Side-chain replacements in a minibinder against excinuclease ABC subunit C

This site asks a binder to cover a largely helical surface where many arginines and lysines are mixed with glutamates, tyrosines and a few aliphatic side chains. Nonpolar groups gain from burial, whereas charged and polar groups need partners to make up for the water they lose. The target is bacterial excinuclease ABC subunit C, a protein of nucleotide excision repair, and the binder is a 94-residue minibinder. All structures and binding outcomes described here are computed, and none is measured.

Target sequence: MATSEHFFYVLECIDGSYYAGYTNDLERRLRVHNEGKGAKYTRGRLPVRYVYREMYETKREAMQAEYQFKTLNRSQKEQYIRKERTE

Starting binder sequence: PPGLHRRLIEAAASGGPGSARANRLLDRFFDSFAAFQQLADAAALGELTKDEIRRQFRRLARSFRRTFGIDVSSIDSDDPNFADAVDRLLEANQ

In silico complex, binder last:
């Protein structure tokens, strides 16, 4: 039995706005959005692309990250997306 | 007023007598959220028959009502806009 993956993600829409969400399948979720079958918000702002993704061990962690991201203003969201990589 | 997800987060963070129950309900909310989203995506991509969508939605809706007292049976699983209706349900309860 395969272990499920849990992602918090951020899309950038054609108008530069952000859409944050949860998925267990990034490729499938992006297809749904770009085929115009996803949320109303993104259907009016296609195409969309991932600008951030992060995998978590649990649904709770991923959805809490989504919740926290949605509380941020634009500047804070951009800073979050551009987090520095530890080498 | 805030949606179900936010209310559960706040109750769980309170540290009061109900916080453990609120945490268990959060896990069940997340399970329901993920299951509804997966059904809507599969339906949108044409991966399920109408009967499969109807059966899975009925099961998820019954569990959701039993757990959270929220009745979503007005969503028509045969509607060409079913996936959108489910997505709106999920947004309304965050």
């Amino acid at each position: 039995m395969a272990t499920s993956e849990h992602f918090f993600y951020v899309l950038e829409c054609i108008d530069g706005s952000y859409y944050a969400g949860y998925t267990n399948d990034l490729e499938r979720r992006l297809r749904v959005h770009n085929e115009g079958k996803g949320a109303k918000y993104t259907r009016g702002r296609l195409p969309v692309r991932y600008v951030y993704r992060e995998m978590y061990e649990t649904k709770r962690e991923a959805m809490q990250a989504e919740y926290q991201f949605k509380t941020l203003n634009r500047s804070q969201k951009e800073q979050y997306i551009r987090k520095e990589r530890t080498e | 007023p805030p949606g179900l997800h936010r209310r559960l987060i706040e109750a769980a963070a309170s540290g009061g007598p109900g916080s453990a129950r609120a945490n268990r309900l959060l896990d069940r909310f997340f399970d329901s959220f993920a299951a509804f989203q997966q059904l809507a995506d599969a339906a949108a991509l044409g991966e399920l028959t109408k009967d499969e969508i109807r059966r899975q939605f009925r099961r998820l809706a019954r569990s959701f009502r039993r757990t959270f007292g929220i009745d979503v049976s007005s969503i028509d699983s045969d509607d060409p806009n079913f996936a959108d209706a489910v997505d709106r349900l999920l947004e309304a309860n965050q």

Each mutant carries one replacement in the binder and is compared with the parent sequence, meaning the best design up to that point.

(1) D87F is predicted to match the parent sequence. Binder D87, in helix 4, forms a salt bridge with target R29 and lies against target A39, whereas the phenylalanine only grazes R29. Elsewhere, binder L45 gains contact with target R31, and binder F33 loses target Y22. The salt bridge appears dispensable, although these shifts may offset its loss. D87 is retained.

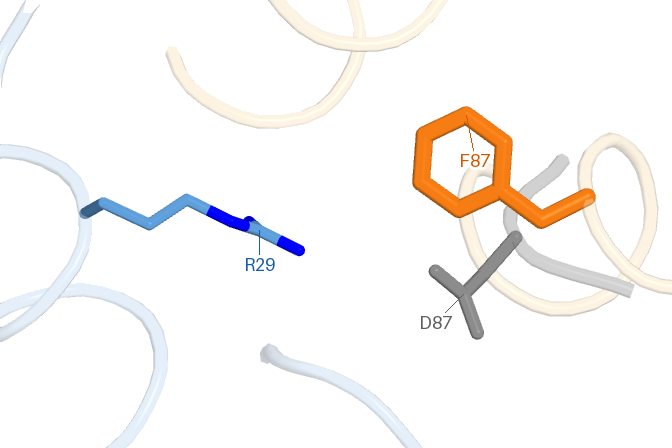
D87F near target R29, with the old binder laid onto the new pose (old side chain gray, new side chain orange, target residues blue). Here and below, any dashes link polar atoms that lie close in one sampled model; a bond that most other predictions lack is treated as absent in the text.

(2) In the calculations, E47H leaves binding essentially unchanged. Binder E47, in a loop, pairs with target R28, while the histidine merely brushes target R31. Binder D41 picks up a salt bridge to R28, which may compensate for the missing glutamate. The parent sequence stands.

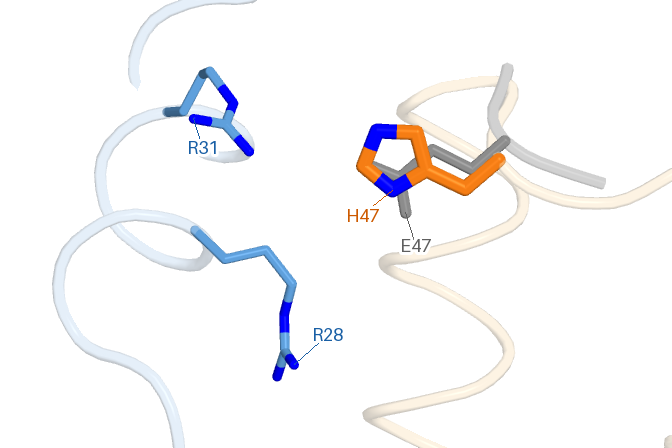
E47H with target R28 and R31.

(3) L45W is expected to hurt binding severely. Binder L45, in helix 2, rests against target R28 and V32. The tryptophan mutant cannot be placed reliably on the target, so its contacts are unknown. A plausible inference is that the indole is too bulky for the space that leucine occupies. L45 is kept.

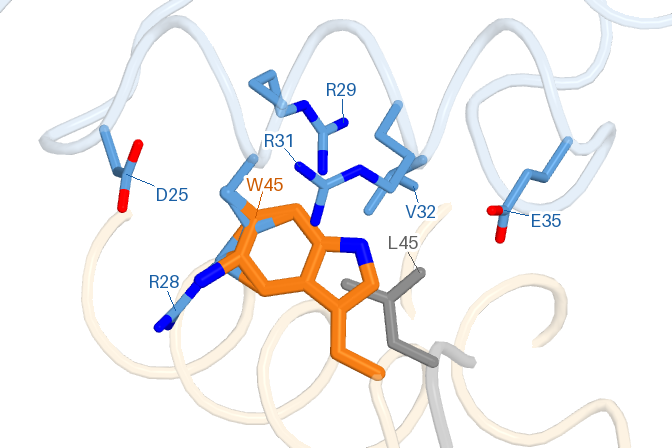
L45W with target R28, R29, R31 and V32.

(4) For the E91D mutant, the computed strength of binding persists. Binder E91, in helix 4, makes only marginal contact with target Y19 and A39, and the shorter aspartate remains just within reach of Y19. The charge is conserved and there is little contact to lose, which probably explains the tolerance. E91 stays.

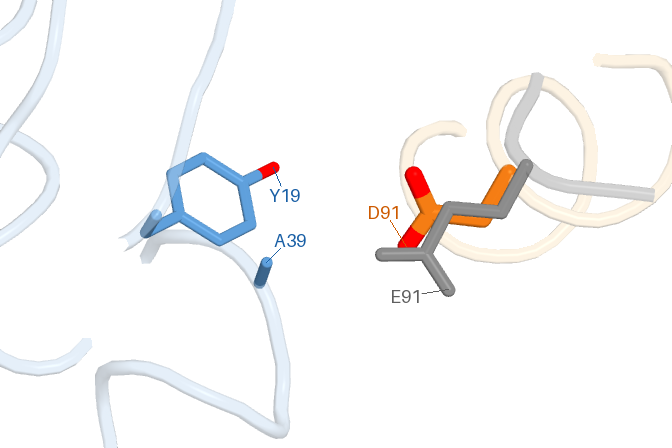
E91D with target Y19 and A39.

(5) With A42Y in place, predicted binding falls sharply. Binder A42, in helix 2, sits at the fringe of target R28, and the tyrosine mutant yields no dependable bound structure. A rigid ring may be hard to accommodate here, but the faint original contact does not explain so large a loss. The replacement is dropped.

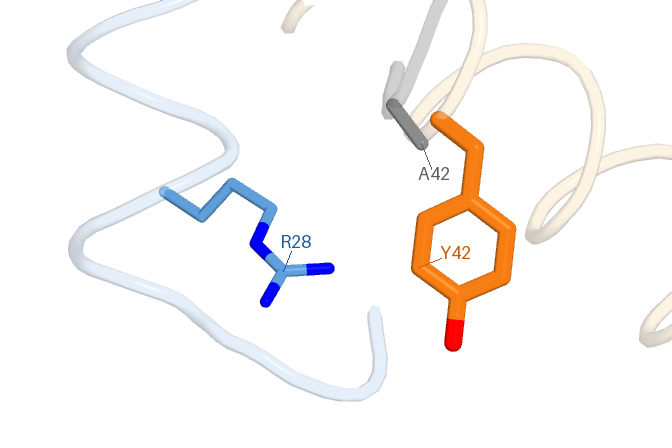
A42Y with target R28.

(6) With Q37G, modelled binding is weaker than for the parent sequence. From helix 2, binder Q37 hydrogen-bonds to the backbone of target Y22 and lies against target Y22 and R29. Glycine keeps no consistent contact, and the links from binder F33 to target Y22 and binder Q94 to target K70 also lapse. Loss of the amide probably matters, and glycine may additionally loosen the helix. Q37 is retained.

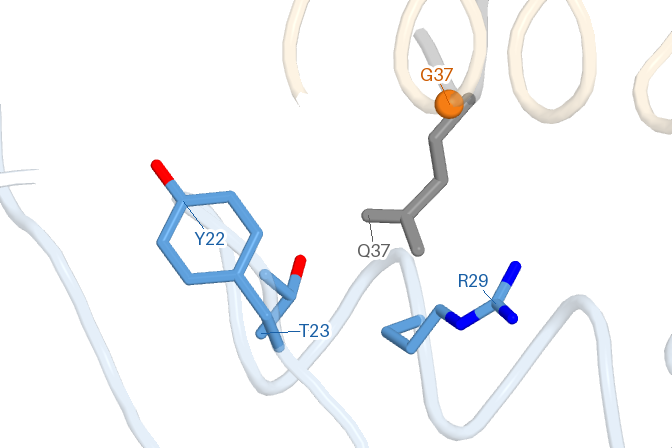
Q37G with target Y22, T23 and R29.

(7) R6G is predicted to perform about as well as the parent sequence. Binder R6, in helix 1, leans on target Y67 and hydrogen-bonds to it, whereas glycine scarcely reaches it. Binder D87 meanwhile gains a hydrogen bond to the backbone of target A39. The arginine seems to contribute little, perhaps because binder H5 and I9 also cover that tyrosine. The replacement is not carried forward.

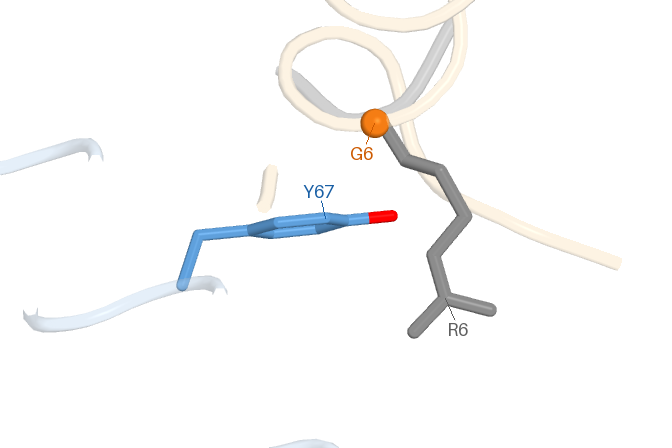
R6G with target Y67.

(8) The calculations indicate that L45D greatly weakens binding. Where the binder's leucine covers target R28 and V32, the aspartate mutant has no trustworthy placement. An acid might seem suited to a neighbouring arginine, but this patch probably needs nonpolar surface against the valine and the aliphatic stem of the arginine. L45 is kept.

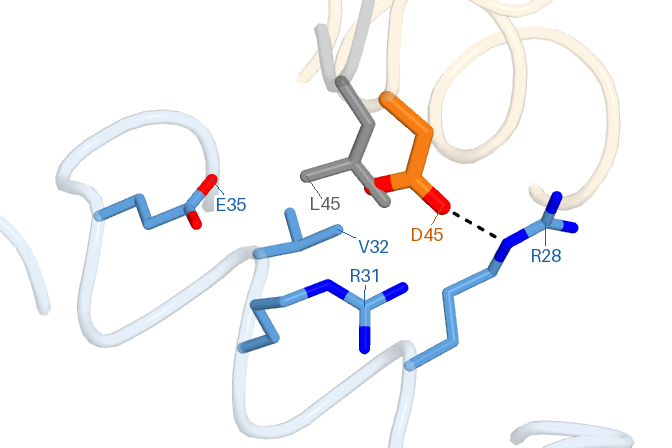
L45D with target R28, R31, V32 and E35.

(9) L90Y is expected to help binding greatly. Binder L90, in helix 4, has no lasting contact with the target, but tyrosine reaches target M63 and E66 and hydrogen-bonds to the latter. The ring plausibly covers the methionine while its hydroxyl suits the carboxylate. Binder F30 also gains target K59 and Q64, and binder L45 gains target R31. Binder F33 loses target Y22 and M63, and binder D84 loses its salt bridge to target R43. This mutant becomes the parent sequence.

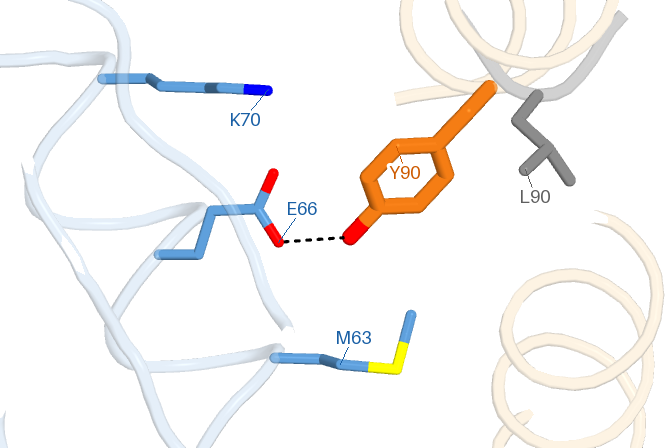
L90Y with target M63, E66 and K70.

(10) For the D84W mutant, the predicted strength of binding shrinks. In the current parent sequence, D84 of helix 4 sits against target A39 and K40 and hydrogen-bonds to the K40 backbone. Tryptophan instead spreads over target R29, V32, G38 and A39, bonding to the G38 backbone. Other contacts appear, including binder F33 with target M63, but the losses include binder H5 with target Y67 and the hydrogen bond from binder N81 to target R43. Wider contact apparently does not replace the aspartate's fit, and D84 stays.

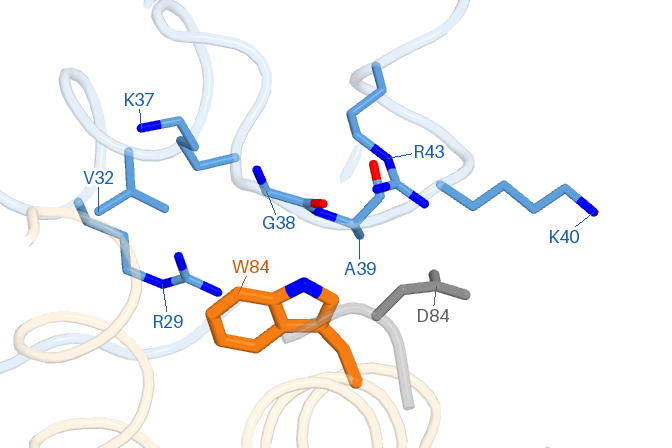
D84W with target R29, V32, G38, A39 and K40.

(11) With A34W in place, computed binding rises. Binder A34, in helix 2, touches only target K59, whereas tryptophan contacts target H6, Y22, T23, N24, K59, A62 and M63. The indole seems to fill a space between the target's strands and helix that alanine leaves open. Target Y22 also gains a hydrogen bond with the backbone of binder F33 and contact with binder Y90, while binder F30 loses target K59. The parent sequence becomes A34W/L90Y.

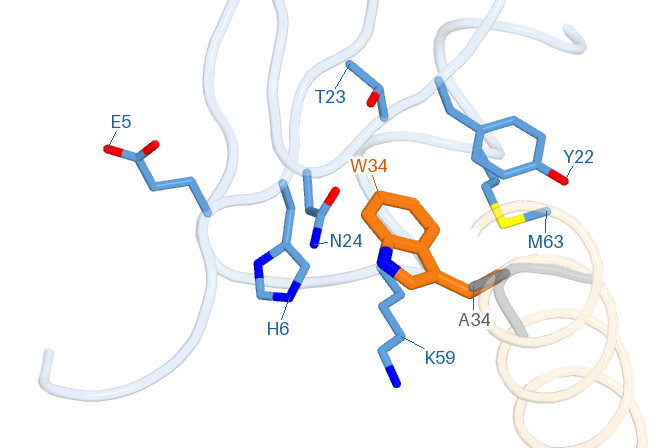
A34W with target H6, Y22, T23, N24, K59 and M63.

(12) With D84Y, modelled binding is much weaker than for the parent sequence. Tyrosine lies against target R29, G38 and A39 but lacks the aspartate's hydrogen bond to the backbone of target K40. The bonds from binder N81 to target R43 and binder F33 to target Y22 also disappear. Binder D79 gains a salt bridge to target K70 while approaching the like-charged target E66. These scattered changes suggest that the ring shifts how the binder sits. D84 is retained.

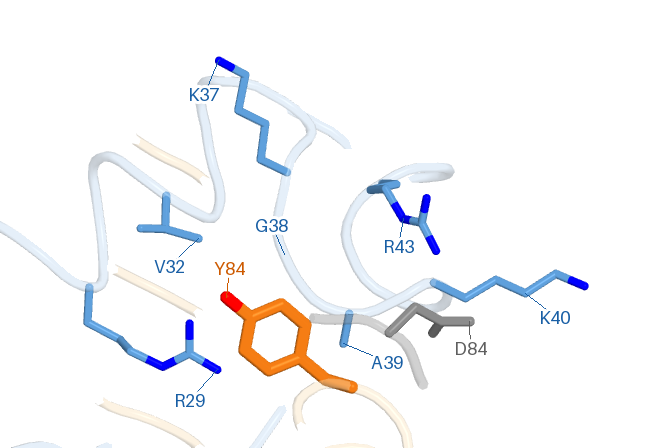
D84Y with target R29, G38, A39, K40 and R43.

(13) D84F is predicted to underperform the parent sequence by a wide margin. Phenylalanine contacts target K37, G38, A39, K40 and R43, yet its side chain cannot hydrogen-bond to the K40 backbone. Binder A83, F30 and W34 lose target G38, Q64 and A62, respectively. Together with the tryptophan and tyrosine results, this suggests that a small, acidic acceptor suits this basic stretch of the target better than an aromatic ring. The replacement is dropped.

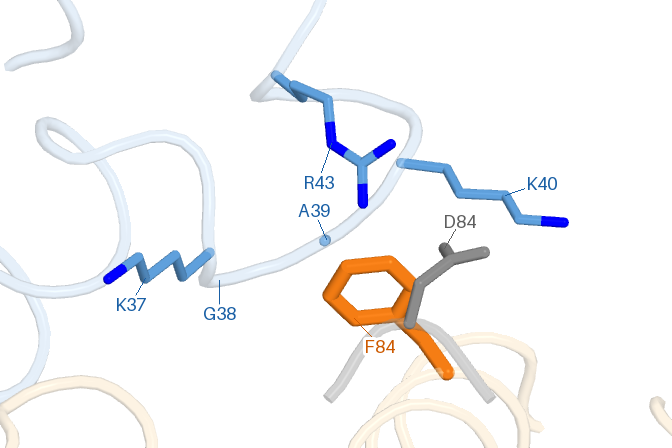
D84F with target K37, G38, A39, K40 and R43.

(14) A42R is computed to leave binding about the same. Unlike the alanine, the binder's arginine rests against target R28, although this brings like charges together. Binder D84 and D87 gain salt bridges to target R43 and R29, respectively, while contacts such as binder F30 with target Q64 are lost. Gains and costs may cancel, and a flexible arginine may find room where tyrosine cannot. A42 stays.

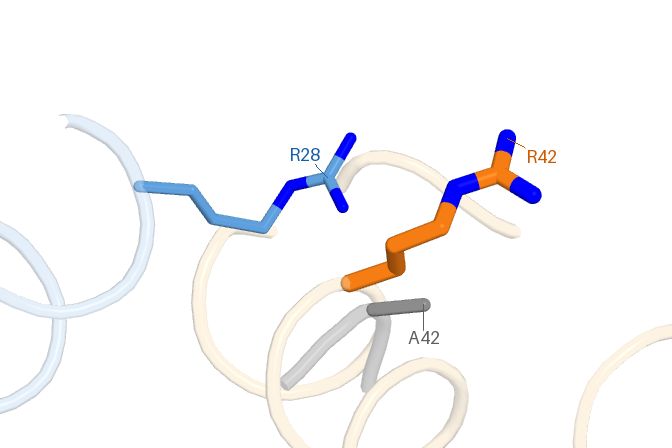
A42R with target R28.

(15) Q37W is expected to hurt binding badly. Tryptophan still lies against target Y22 and R29 but gives up the glutamine's hydrogen bond to the Y22 backbone. Although binder A44 gains target V32, binder F33 loses its bond to target Y22, and binder Y90 loses target Y22 and M63. Since glycine is also unfavorable, the position appears to need a hydrogen-bonding side chain of moderate size. Q37 is kept.

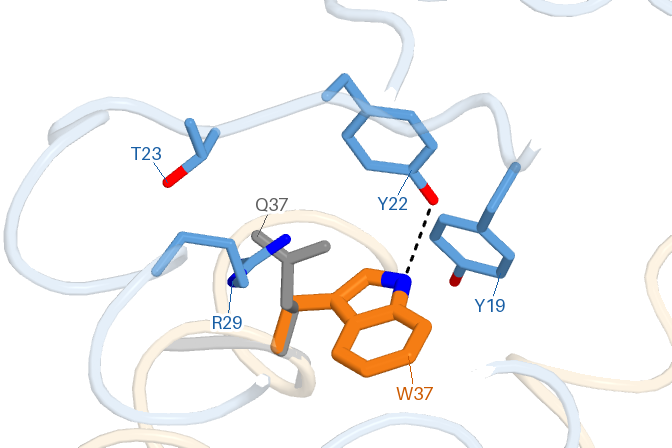
Q37W with target Y19, Y22, T23 and R29.

(16) For the L45K mutant, predicted binding strength drops steeply. The leucine of the parent sequence contacts target R28, R31 and V32, while lysine finds no stable partner, possibly because the arginines repel it. Other interactions are lost too, including the backbone hydrogen bond from binder N23 to target R60. With tryptophan and aspartate also faring poorly, a medium-sized nonpolar side chain seems the best fit. L45 is retained.

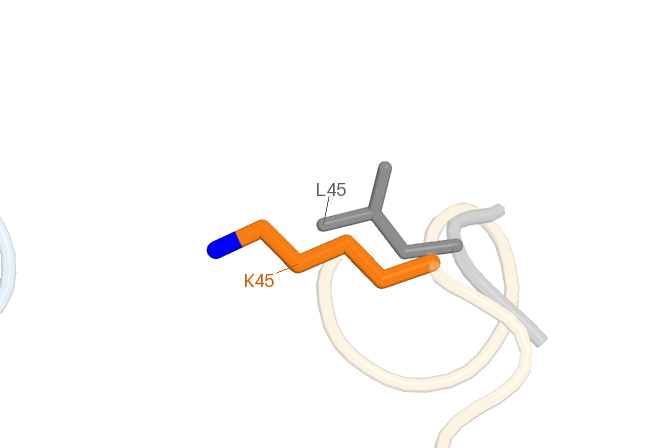
L45K, with the old binder laid onto the new pose and no target residue close enough to be drawn.

(17) With F30Y in place, modelled binding rises. Binder F30, in helix 2, lies against target R60, M63 and Q64. Tyrosine preserves these contacts and adds a hydrogen bond to Q64, while binder Q94 loses its bond to target K70. The gain probably comes from the hydroxyl finding a polar partner without unseating the ring. The replacement is carried forward.

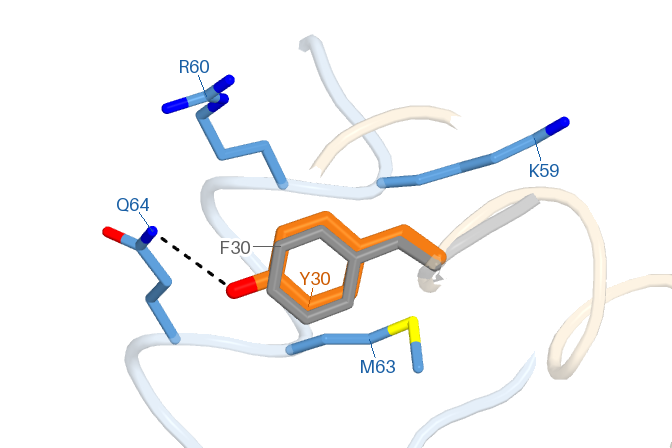
F30Y with target K59, R60, M63 and Q64.

The best design overall is F30Y/A34W/L90Y. It is predicted to bind far better than the starting binder, and its interface is modelled with confidence.

Final binder sequence: PPGLHRRLIEAAASGGPGSARANRLLDRFYDSFWAFQQLADAAALGELTKDEIRRQFRRLARSFRRTFGIDVSSIDSDDPNFADAVDRLYEANQ

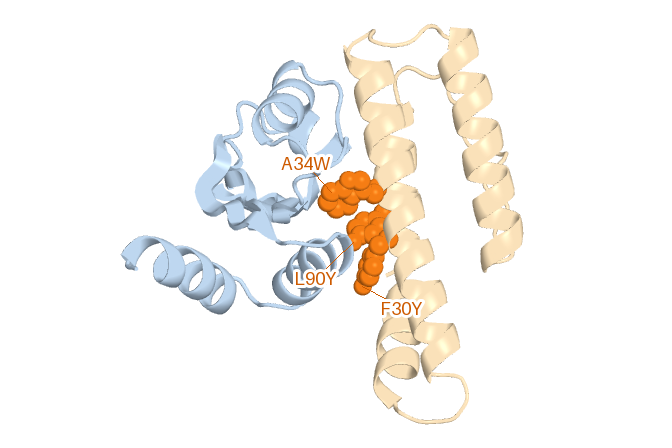
The final complex, with the target pale blue, the binder pale orange and the side chains of F30Y/A34W/L90Y as orange spheres.

The predictions favor a binder that gathers aromatic side chains around target M63. Tryptophan at binder position 34 spans the target's strands and helix, and tyrosines at positions 30 and 90 combine ring contact with hydrogen bonds to target Q64 and E66, respectively. The predictions also favor glutamine at 37 and aspartate at 84, which bond to the backbone of target Y22 and K40, and leucine at 45 against target R28 and V32. Binder D27, D31 and D41 pair with target R60, K59 and R29, although no mutant tests their importance. Binder positions 6, 47, 87 and 91 each tolerate the one replacement tried.

For predicted binding, the choices to avoid in the binder are charge or great bulk at 45, glycine or tryptophan at 37, tyrosine at 42 and aromatic rings at 84. On this target, a larger side chain appears to help where it reaches unused surface and leaves the backbone hydrogen bonds made by binder Q37 and D84 intact.